Student: How can a binder cover exposed hydrophobic side chains when charged groups lie all around them? This site on the ferric uptake regulation protein from Lactobacillales poses that problem.

The target is: MSQTLLDQIKDTLSEAGYKLTPQREVTVQVMIDQENERLSAEEIYLKVKNNNVGIGLATVYRTLEILTDLNILNKVTFQDGLARYDLNKHPNQHKPHYLLCLSCGKIEEVASDHLKGVEEEIESQYHFKIKDHRLIFHGICQECQMKESQDELE

The starting minibinder, 88 residues long, is: SIAPFIKIFEEGLKVDPNDEEAKAILAELRRLNKNGESMSLQLDFRIFREIYRMAQEYGLKEQVYKYLPDDQSAADNAAYRRLKRARQ

Backbone model:
Amino acid sequence: MSQTLLDQIKDTLSEAGYKLTPQREVTVQVMIDQENERLSAEEIYLKVKNNNVGIGLATVYRTLEILTDLNILNKVTFQDGLARYDLNKHPNQHKPHYLLCLSCGKIEEVASDHLKGVEEEIESQYHFKIKDHRLIFHGICQECQMKESQDELE
Amino acid sequence: SIAPFIKIFEEGLKVDPNDEEAKAILAELRRLNKNGESMSLQLDFRIFREIYRMAQEYGLKEQVYKYLPDDQSAADNAAYRRLKRARQ
């Protein structure tokens, strides 16, 4: 019988010494239900609050930080100062790189690791053991590029 | 209660006395606490966003768990310390 994603997350928490309390489970379930979206902690809180009276911001933030510490969630803070969270679809891989559109704020995940040669060079040149890295590329997404072209023709 | 938030912002300002957002929030928290006034939802968002930013950037996560307790605060601190050691 296959294990649910919630059951997998519960096991990961337990292995690290954390408990998936009923209040934390509500927060986890929101992240599972919204697996294709990047949400701020405030957006997550509002979704949790709609269905669960008595859950406070502290519980939501603490749950998100624990899940981030365990690489169950990705957390990325962008130029607007807001951290956004989504489920890590590749928990056994290096953290993904991100593309941030400076025009509309759209965030895309880069699935492949294009830095292996750079990592080897840095480790050799600086005698530094790299354990992890994260890149955010700032640019203009396809949709915003097309809007700029249309505006110029008008 | 407002007093645990005040304590956390006081700890953050010991690390970075020039944190203008923390200063502004601390001043407002002290005013509300003295007057017995309630916080708006927007102030709550601002407070928690700043608390968890300070926790990460100033290394205050254990203090946040201590001062904003739930039934798991002691266990959470123990787990966090174990996780931090494993990643060293």

Tutor: Burying nonpolar surface generally helps, but charges that lose their water need new partners. Every structure and binding outcome here is computed, not measured.

Student: What happens to the binder with proline in place of Asp70 and valine in place of Leu83?

Tutor: Predicted affinity falls sharply. Originally, loop residue Asp70 forms a salt bridge with target Arg62, and Leu83 in helix 5 rests against target Asp69 and Leu70. The mutant cannot be placed reliably, and neither edit can be blamed alone.

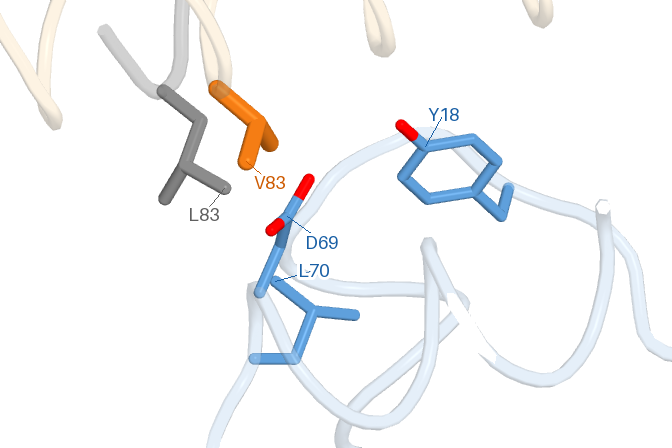
Valine in place of Leu83, with the old side chain gray, the new one orange, and target Tyr18, Asp69 and Leu70 blue. These views use one predicted model apiece and draw its polar contacts as dashes; some don't hold up in repeat predictions, and the text doesn't count them.

Student: And methionine in place of Phe48?

Tutor: This mutant is expected to be a stronger binder and becomes the running best. From helix 3, either side chain meets target Leu57, Ala58 and Tyr61, so those contacts don't explain the gain. Elsewhere, binder Tyr65 and Ser73 gain hydrogen bonds to target Arg62, while binder Gln56 loses its bond to target Lys75.

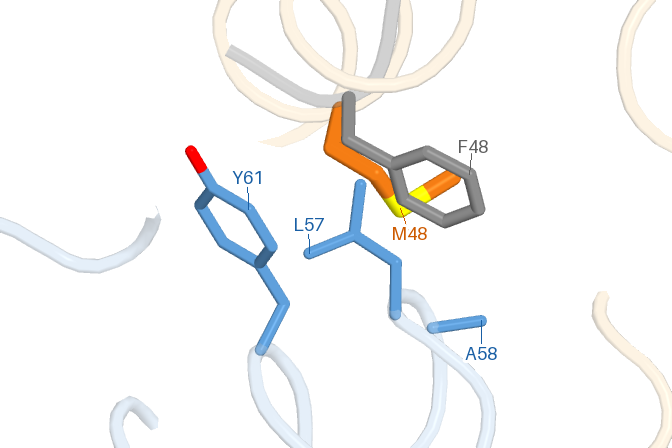
Methionine in place of Phe48, beside target Leu57, Ala58 and Tyr61.

Student: What about threonine in place of Phe45?

Tutor: That brings a large predicted loss. Phe45, in helix 3, lies against target Glu42, Tyr45 and Leu57, whereas the mutant has no dependable docking position. Threonine is probably too small and polar to cover this patch.

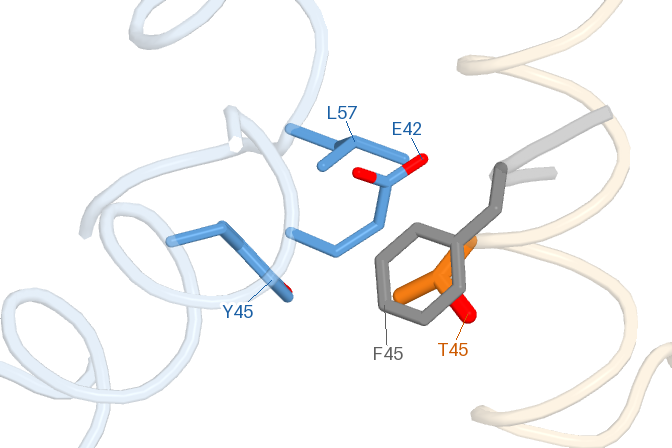
Threonine in place of Phe45, near target Glu42, Tyr45 and Leu57.

Student: Alanine in place of Leu83?

Tutor: It underperforms badly in silico. Leucine reaches target Asp69 and Leu70, but alanine makes no lasting contact. Since this edit stands alone, it suggests that leucine's nonpolar reach matters.

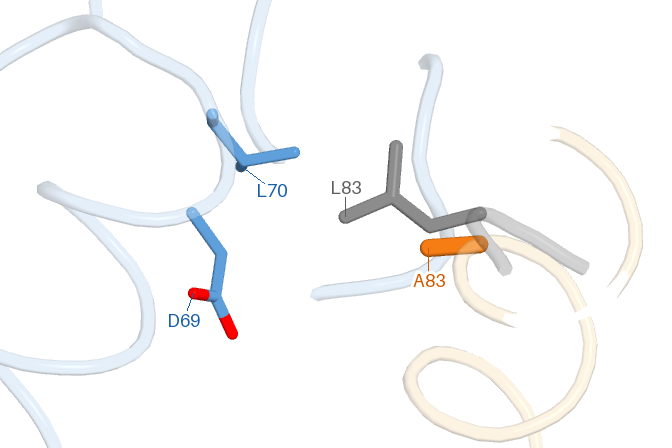
Alanine in place of Leu83, with target Asp69 and Leu70.

Student: Suppose we put arginine in place of Lys61 and leucine in place of Asn77.

Tutor: Predicted affinity rises, and both edits join Met48 in the running best. In helix 4, arginine keeps lysine's salt bridges to target Glu65 and Asp69 and adds packing against Glu65. Binder Gln56 also regains target Lys75. Position 77, in helix 5, has no persistent target contact before or after. Arginine's broad charged group may fit better, or leucine may stabilize its helix, but the effects aren't separated.

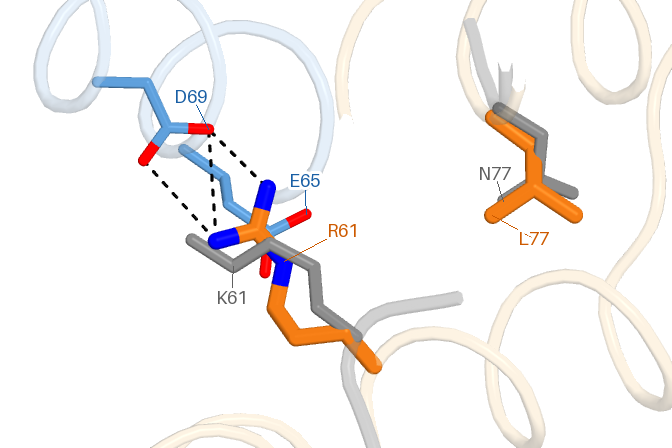
Arginine in place of Lys61 and leucine in place of Asn77, with target Glu65 and Asp69.

Student: How about valine in place of Leu41 with tyrosine in place of Phe45?

Tutor: Predicted affinity is about level, so neither is kept. Leu41 in helix 3 only grazes target Tyr45, and valine has no regular contact. The new tyrosine retains target Glu42, Tyr45 and Leu57 but loses Leu46. Set beside threonine, this suggests that a large ring suits the patch.

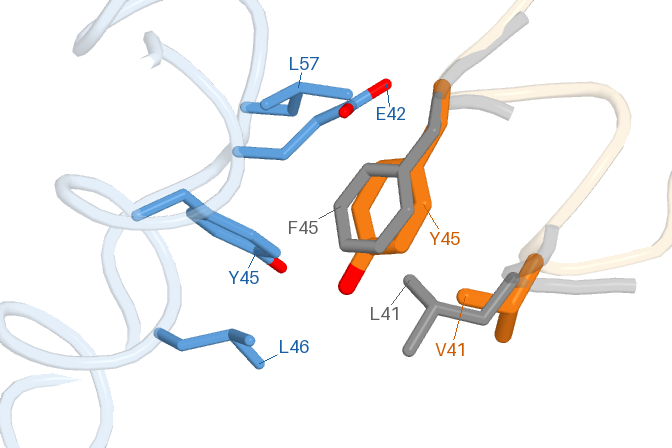
Tyrosine in place of Phe45 and valine in place of Leu41, with target Glu42, Tyr45, Leu46 and Leu57.

Student: Methionine in place of Arg49, plus tryptophan in place of Ala79?

Tutor: The predicted effect is strongly negative, with no reliable arrangement of the complex. Arg49 in helix 3 pairs with target Glu42 and touches target Leu82. Ala79 in helix 5 sits against target Gly17 and Tyr18, where tryptophan may be too bulky, though the paired edit leaves that uncertain.

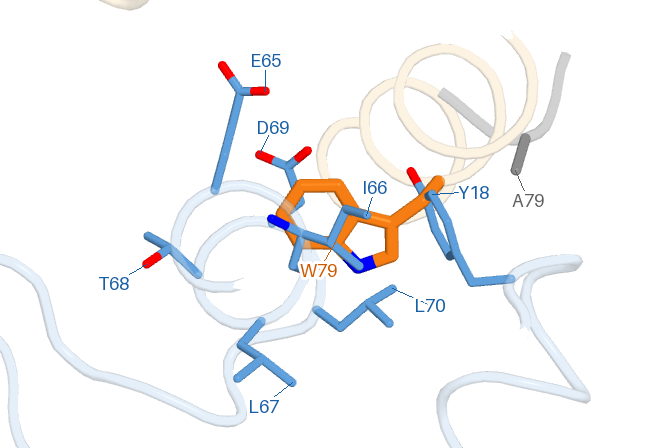
Tryptophan in place of Ala79, overlaid on the earlier pose, with target Tyr18, Ile66, Asp69 and Leu70.

Student: What does alanine in place of Tyr65 do?

Tutor: The mutant is expected to be a far weaker binder. Tyr65 in helix 4 leans on target Arg62, and without its ring no convincing complex emerges. Aromatic faces interact well with arginine, which may be what alanine lacks.

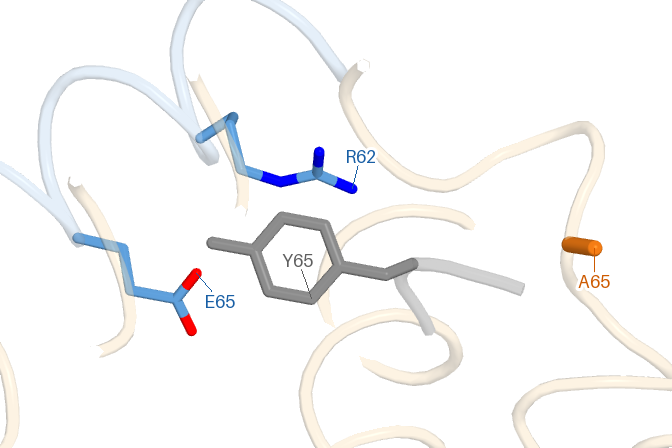
Alanine in place of Tyr65, overlaid on the earlier pose, near target Arg62 and Glu65.

Student: And leucine in place of Tyr65 with arginine in place of Gln72?

Tutor: Predicted affinity falls steeply, and the binder's placement becomes uncertain. Leucine removes the ring beside target Arg62. Gln72 in helix 5 touches target Thr21 and Arg24, so arginine there could meet charge repulsion. Either edit might be responsible.

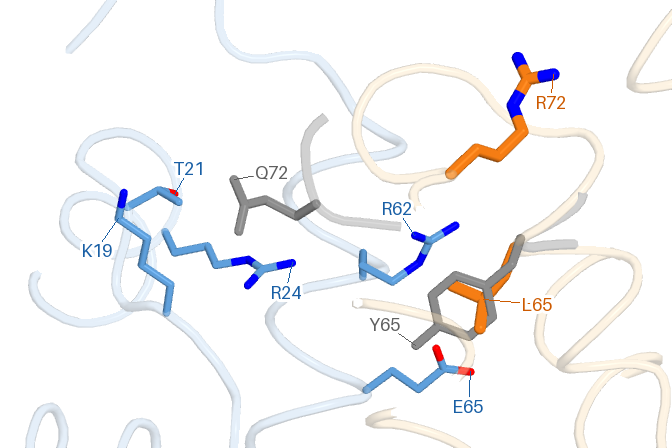
Arginine in place of Gln72 and leucine in place of Tyr65, overlaid on the earlier pose, with target Thr21, Arg24 and Arg62.

Student: Serine in place of Met48?

Tutor: The predicted effect is roughly neutral, and methionine stays. Serine keeps target Leu57 and Tyr61 but loses Ala58, while binder Tyr52 and Val64 pick up contacts with target Arg62. Bulk seems dispensable at this position.

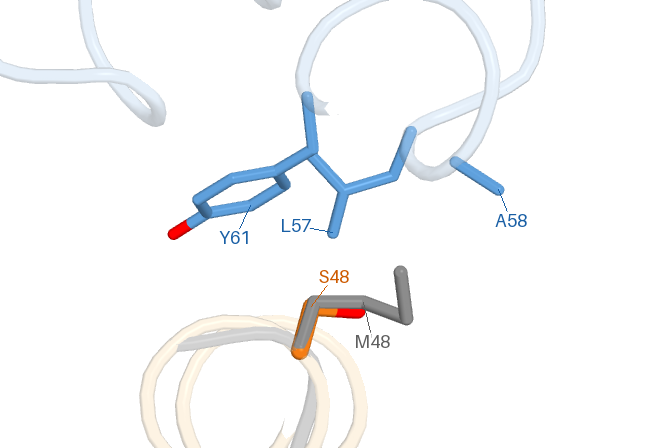
Serine in place of Met48, beside target Leu57, Ala58 and Tyr61.

Student: What about glutamine in place of Asp44?

Tutor: Predicted affinity hardly moves, so the edit is dropped. Both side chains merely brush target Leu57 from helix 3, which may explain the tolerance. Binder Arg61 loses its contacts with target Glu65 at no evident cost.

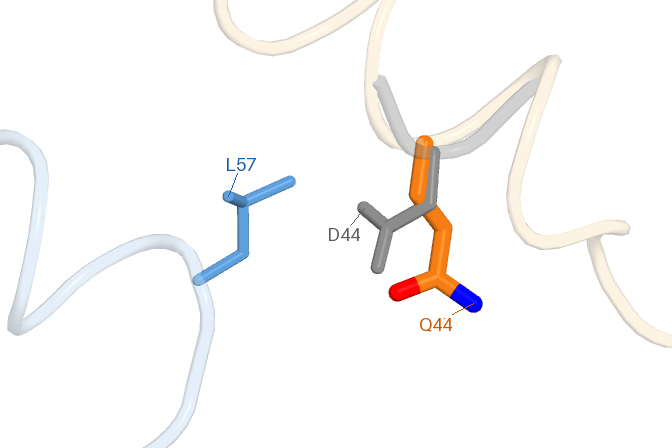
Glutamine in place of Asp44, near target Leu57.

Student: Arginine in place of Met48, together with valine in place of Arg61?

Tutor: The predicted loss is large. Arg48 still meets target Leu57, Ala58 and Tyr61, but Val61 gives up the salt bridges to target Glu65 and Asp69. The binder shifts, also losing its salt bridge to target Glu42 and hydrogen bond to target Lys75. Leaving the acidic pair unpartnered is a plausible cause, but so is putting charge on a nonpolar patch.

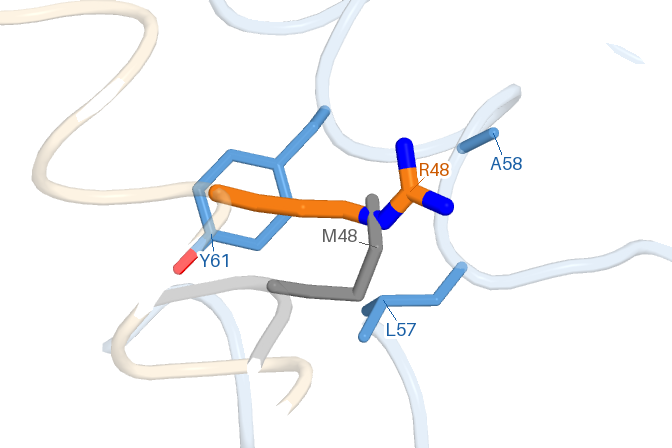
Arginine in place of Met48, with target Leu57, Ala58 and Tyr61.

Student: How do lysine in place of Tyr52 and tyrosine in place of Leu68 fare?

Tutor: The mutant underperforms severely in silico and has no trustworthy bound position. Tyr52 in helix 3 normally nestles against target Tyr61 and Glu65, and lysine may replace its ring poorly. Loop residue Leu68 bonds to target Arg62 through its backbone, which tyrosine could also offer, but neither edit is isolated.

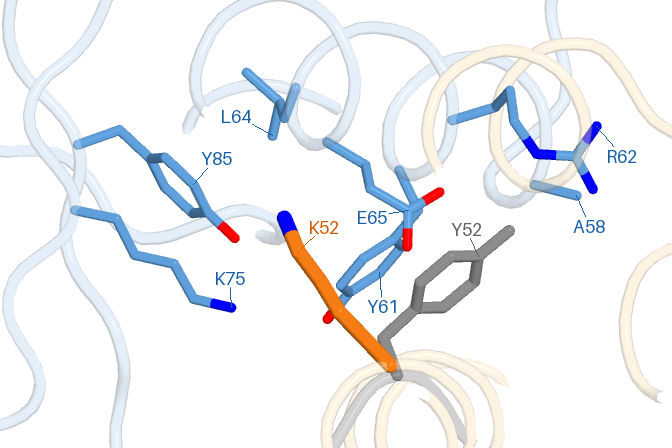
Lysine in place of Tyr52, overlaid on the earlier pose, with target Tyr61, Arg62, Glu65 and Lys75.

Student: Glutamate in place of Arg49?

Tutor: Predicted affinity is essentially unchanged, and arginine stays. Contacts with target Glu42 and Leu82 give way to packing and a hydrogen bond with target Tyr61. That new partner may offset the lost salt bridge.

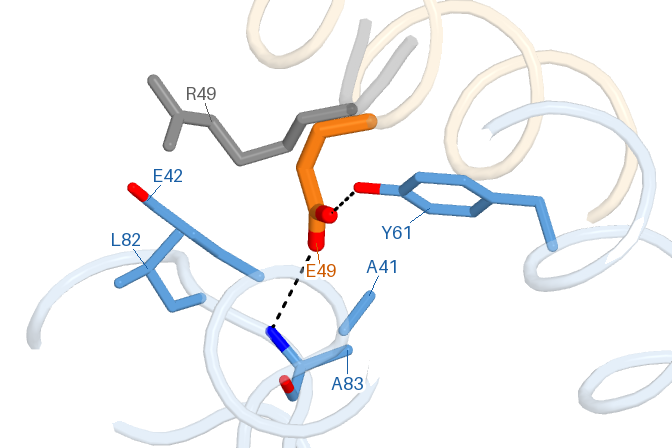
Glutamate in place of Arg49, near target Glu42, Tyr61 and Leu82.

Student: What of phenylalanine in place of both Met48 and Leu68?

Tutor: There is no clear predicted gain or loss, and neither is adopted. Phe48 meets the same target residues as methionine, and Phe68 preserves the backbone bond to target Arg62. Methionine's earlier advantage may depend on context or be offset by the loop edit.

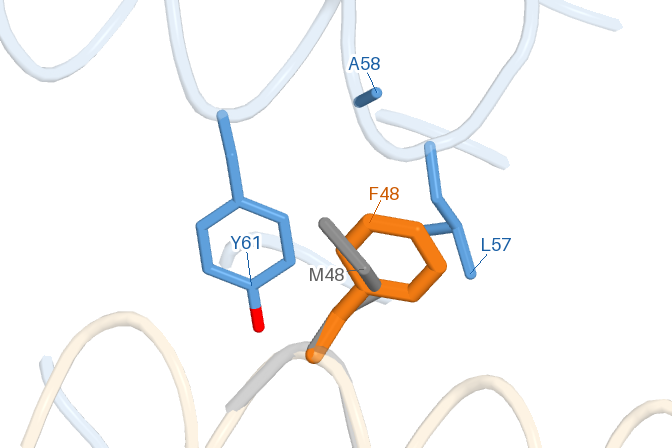
Phenylalanine in place of Met48, beside target Leu57, Ala58 and Tyr61.

Student: Asparagine in place of Gln72?

Tutor: It performs about equally in silico, so glutamine remains. The shorter amide keeps target Arg24 and loses target Thr21, a contact that apparently matters little.

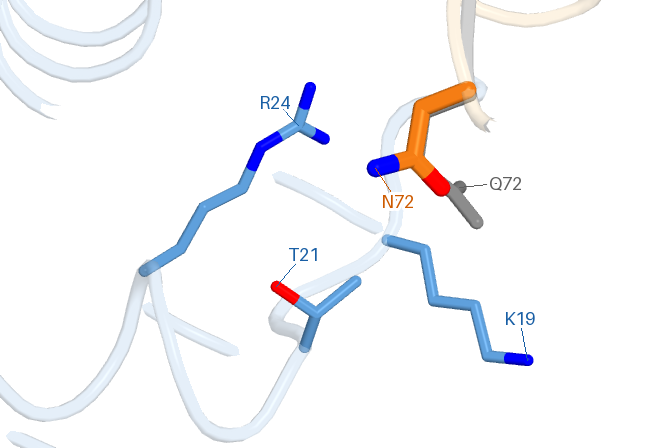
Asparagine in place of Gln72, with target Lys19, Thr21 and Arg24.

Student: And alanine in place of Glu11 with arginine in place of Leu83?

Tutor: This is expected to be a weaker binder. Position 11, in helix 1, has no stable target contact either way. Arg83 still touches target Leu70 but trades packing against target Asp69 for a hydrogen bond to its backbone. Hydrogen bonds to target Lys75 and Tyr18 disappear elsewhere. This fits a preference for leucine, although the helix 1 edit could contribute.

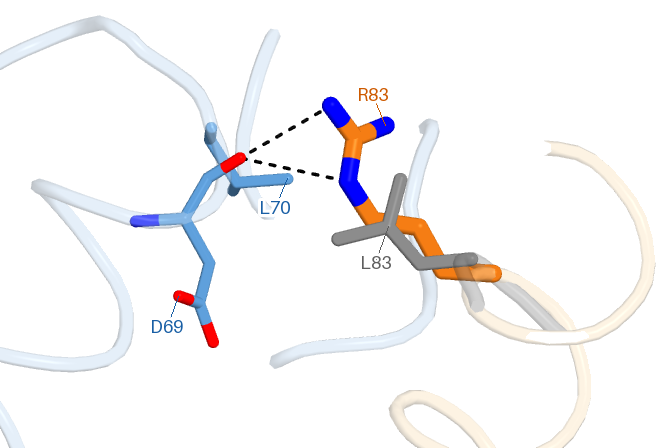
Arginine in place of Leu83, near target Asp69 and Leu70.

Student: What about aspartate in place of Gln72 and glutamine in place of Ala75?

Tutor: Predicted affinity holds about steady, leaving the running best as it is. Asp72 only skims target Thr21 and Arg24. Also in helix 5, Ala75 hardly reaches target Gly17, whereas glutamine bonds to that backbone and touches target Lys19. The changes may cancel.

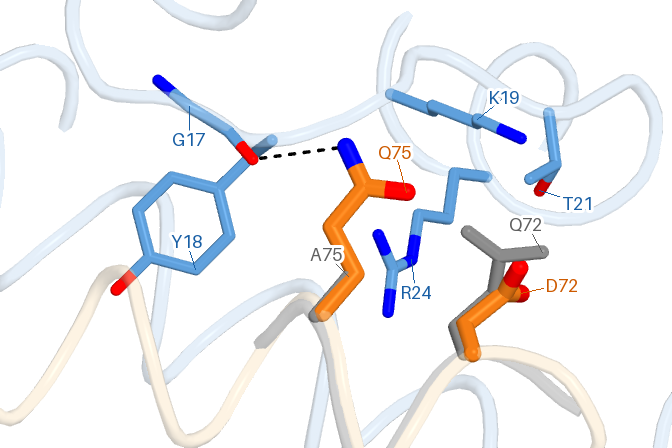
Aspartate in place of Gln72 and glutamine in place of Ala75, with target Gly17, Lys19, Thr21 and Arg24.

Student: Which design comes out best overall?

Tutor: The one carrying Met48, Arg61 and Leu77. It is expected to be a much stronger binder than the start, with a confidently modelled interface.

Its sequence is: SIAPFIKIFEEGLKVDPNDEEAKAILAELRRLNKNGESMSLQLDFRIMREIYRMAQEYGLREQVYKYLPDDQSAADLAAYRRLKRARQ

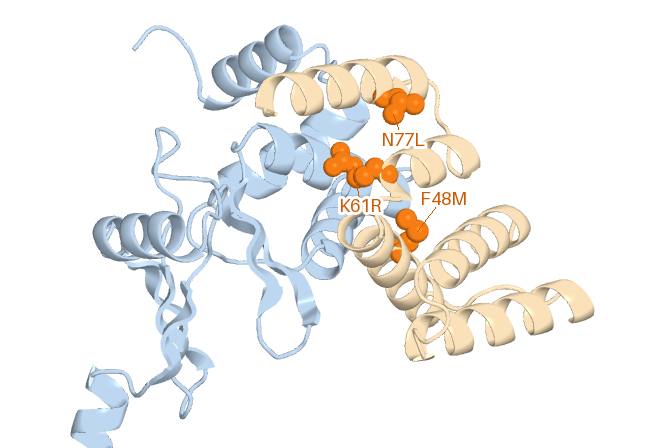
The final complex, with the target pale blue, the binder pale orange and side chains that differ from the start as orange spheres.

Student: So what does this target want from a binder?

Tutor: The predictions favor an aromatic ring at binder position 45 against target Tyr45 and Leu57, tyrosine at 65 against target Arg62, and leucine at 83 against target Asp69 and Leu70. Single edits support all three. Less certainly, paired edits favor arginine at 61 facing target Glu65 and Asp69, tyrosine at 52, a small residue at 79 and no proline at 70.

Binder positions 44, 48, 49 and 72 accept some variety. The changes to avoid, on these predictions, are shrinking the three packing anchors and probably removing the positive charge opposite the target's acidic pair.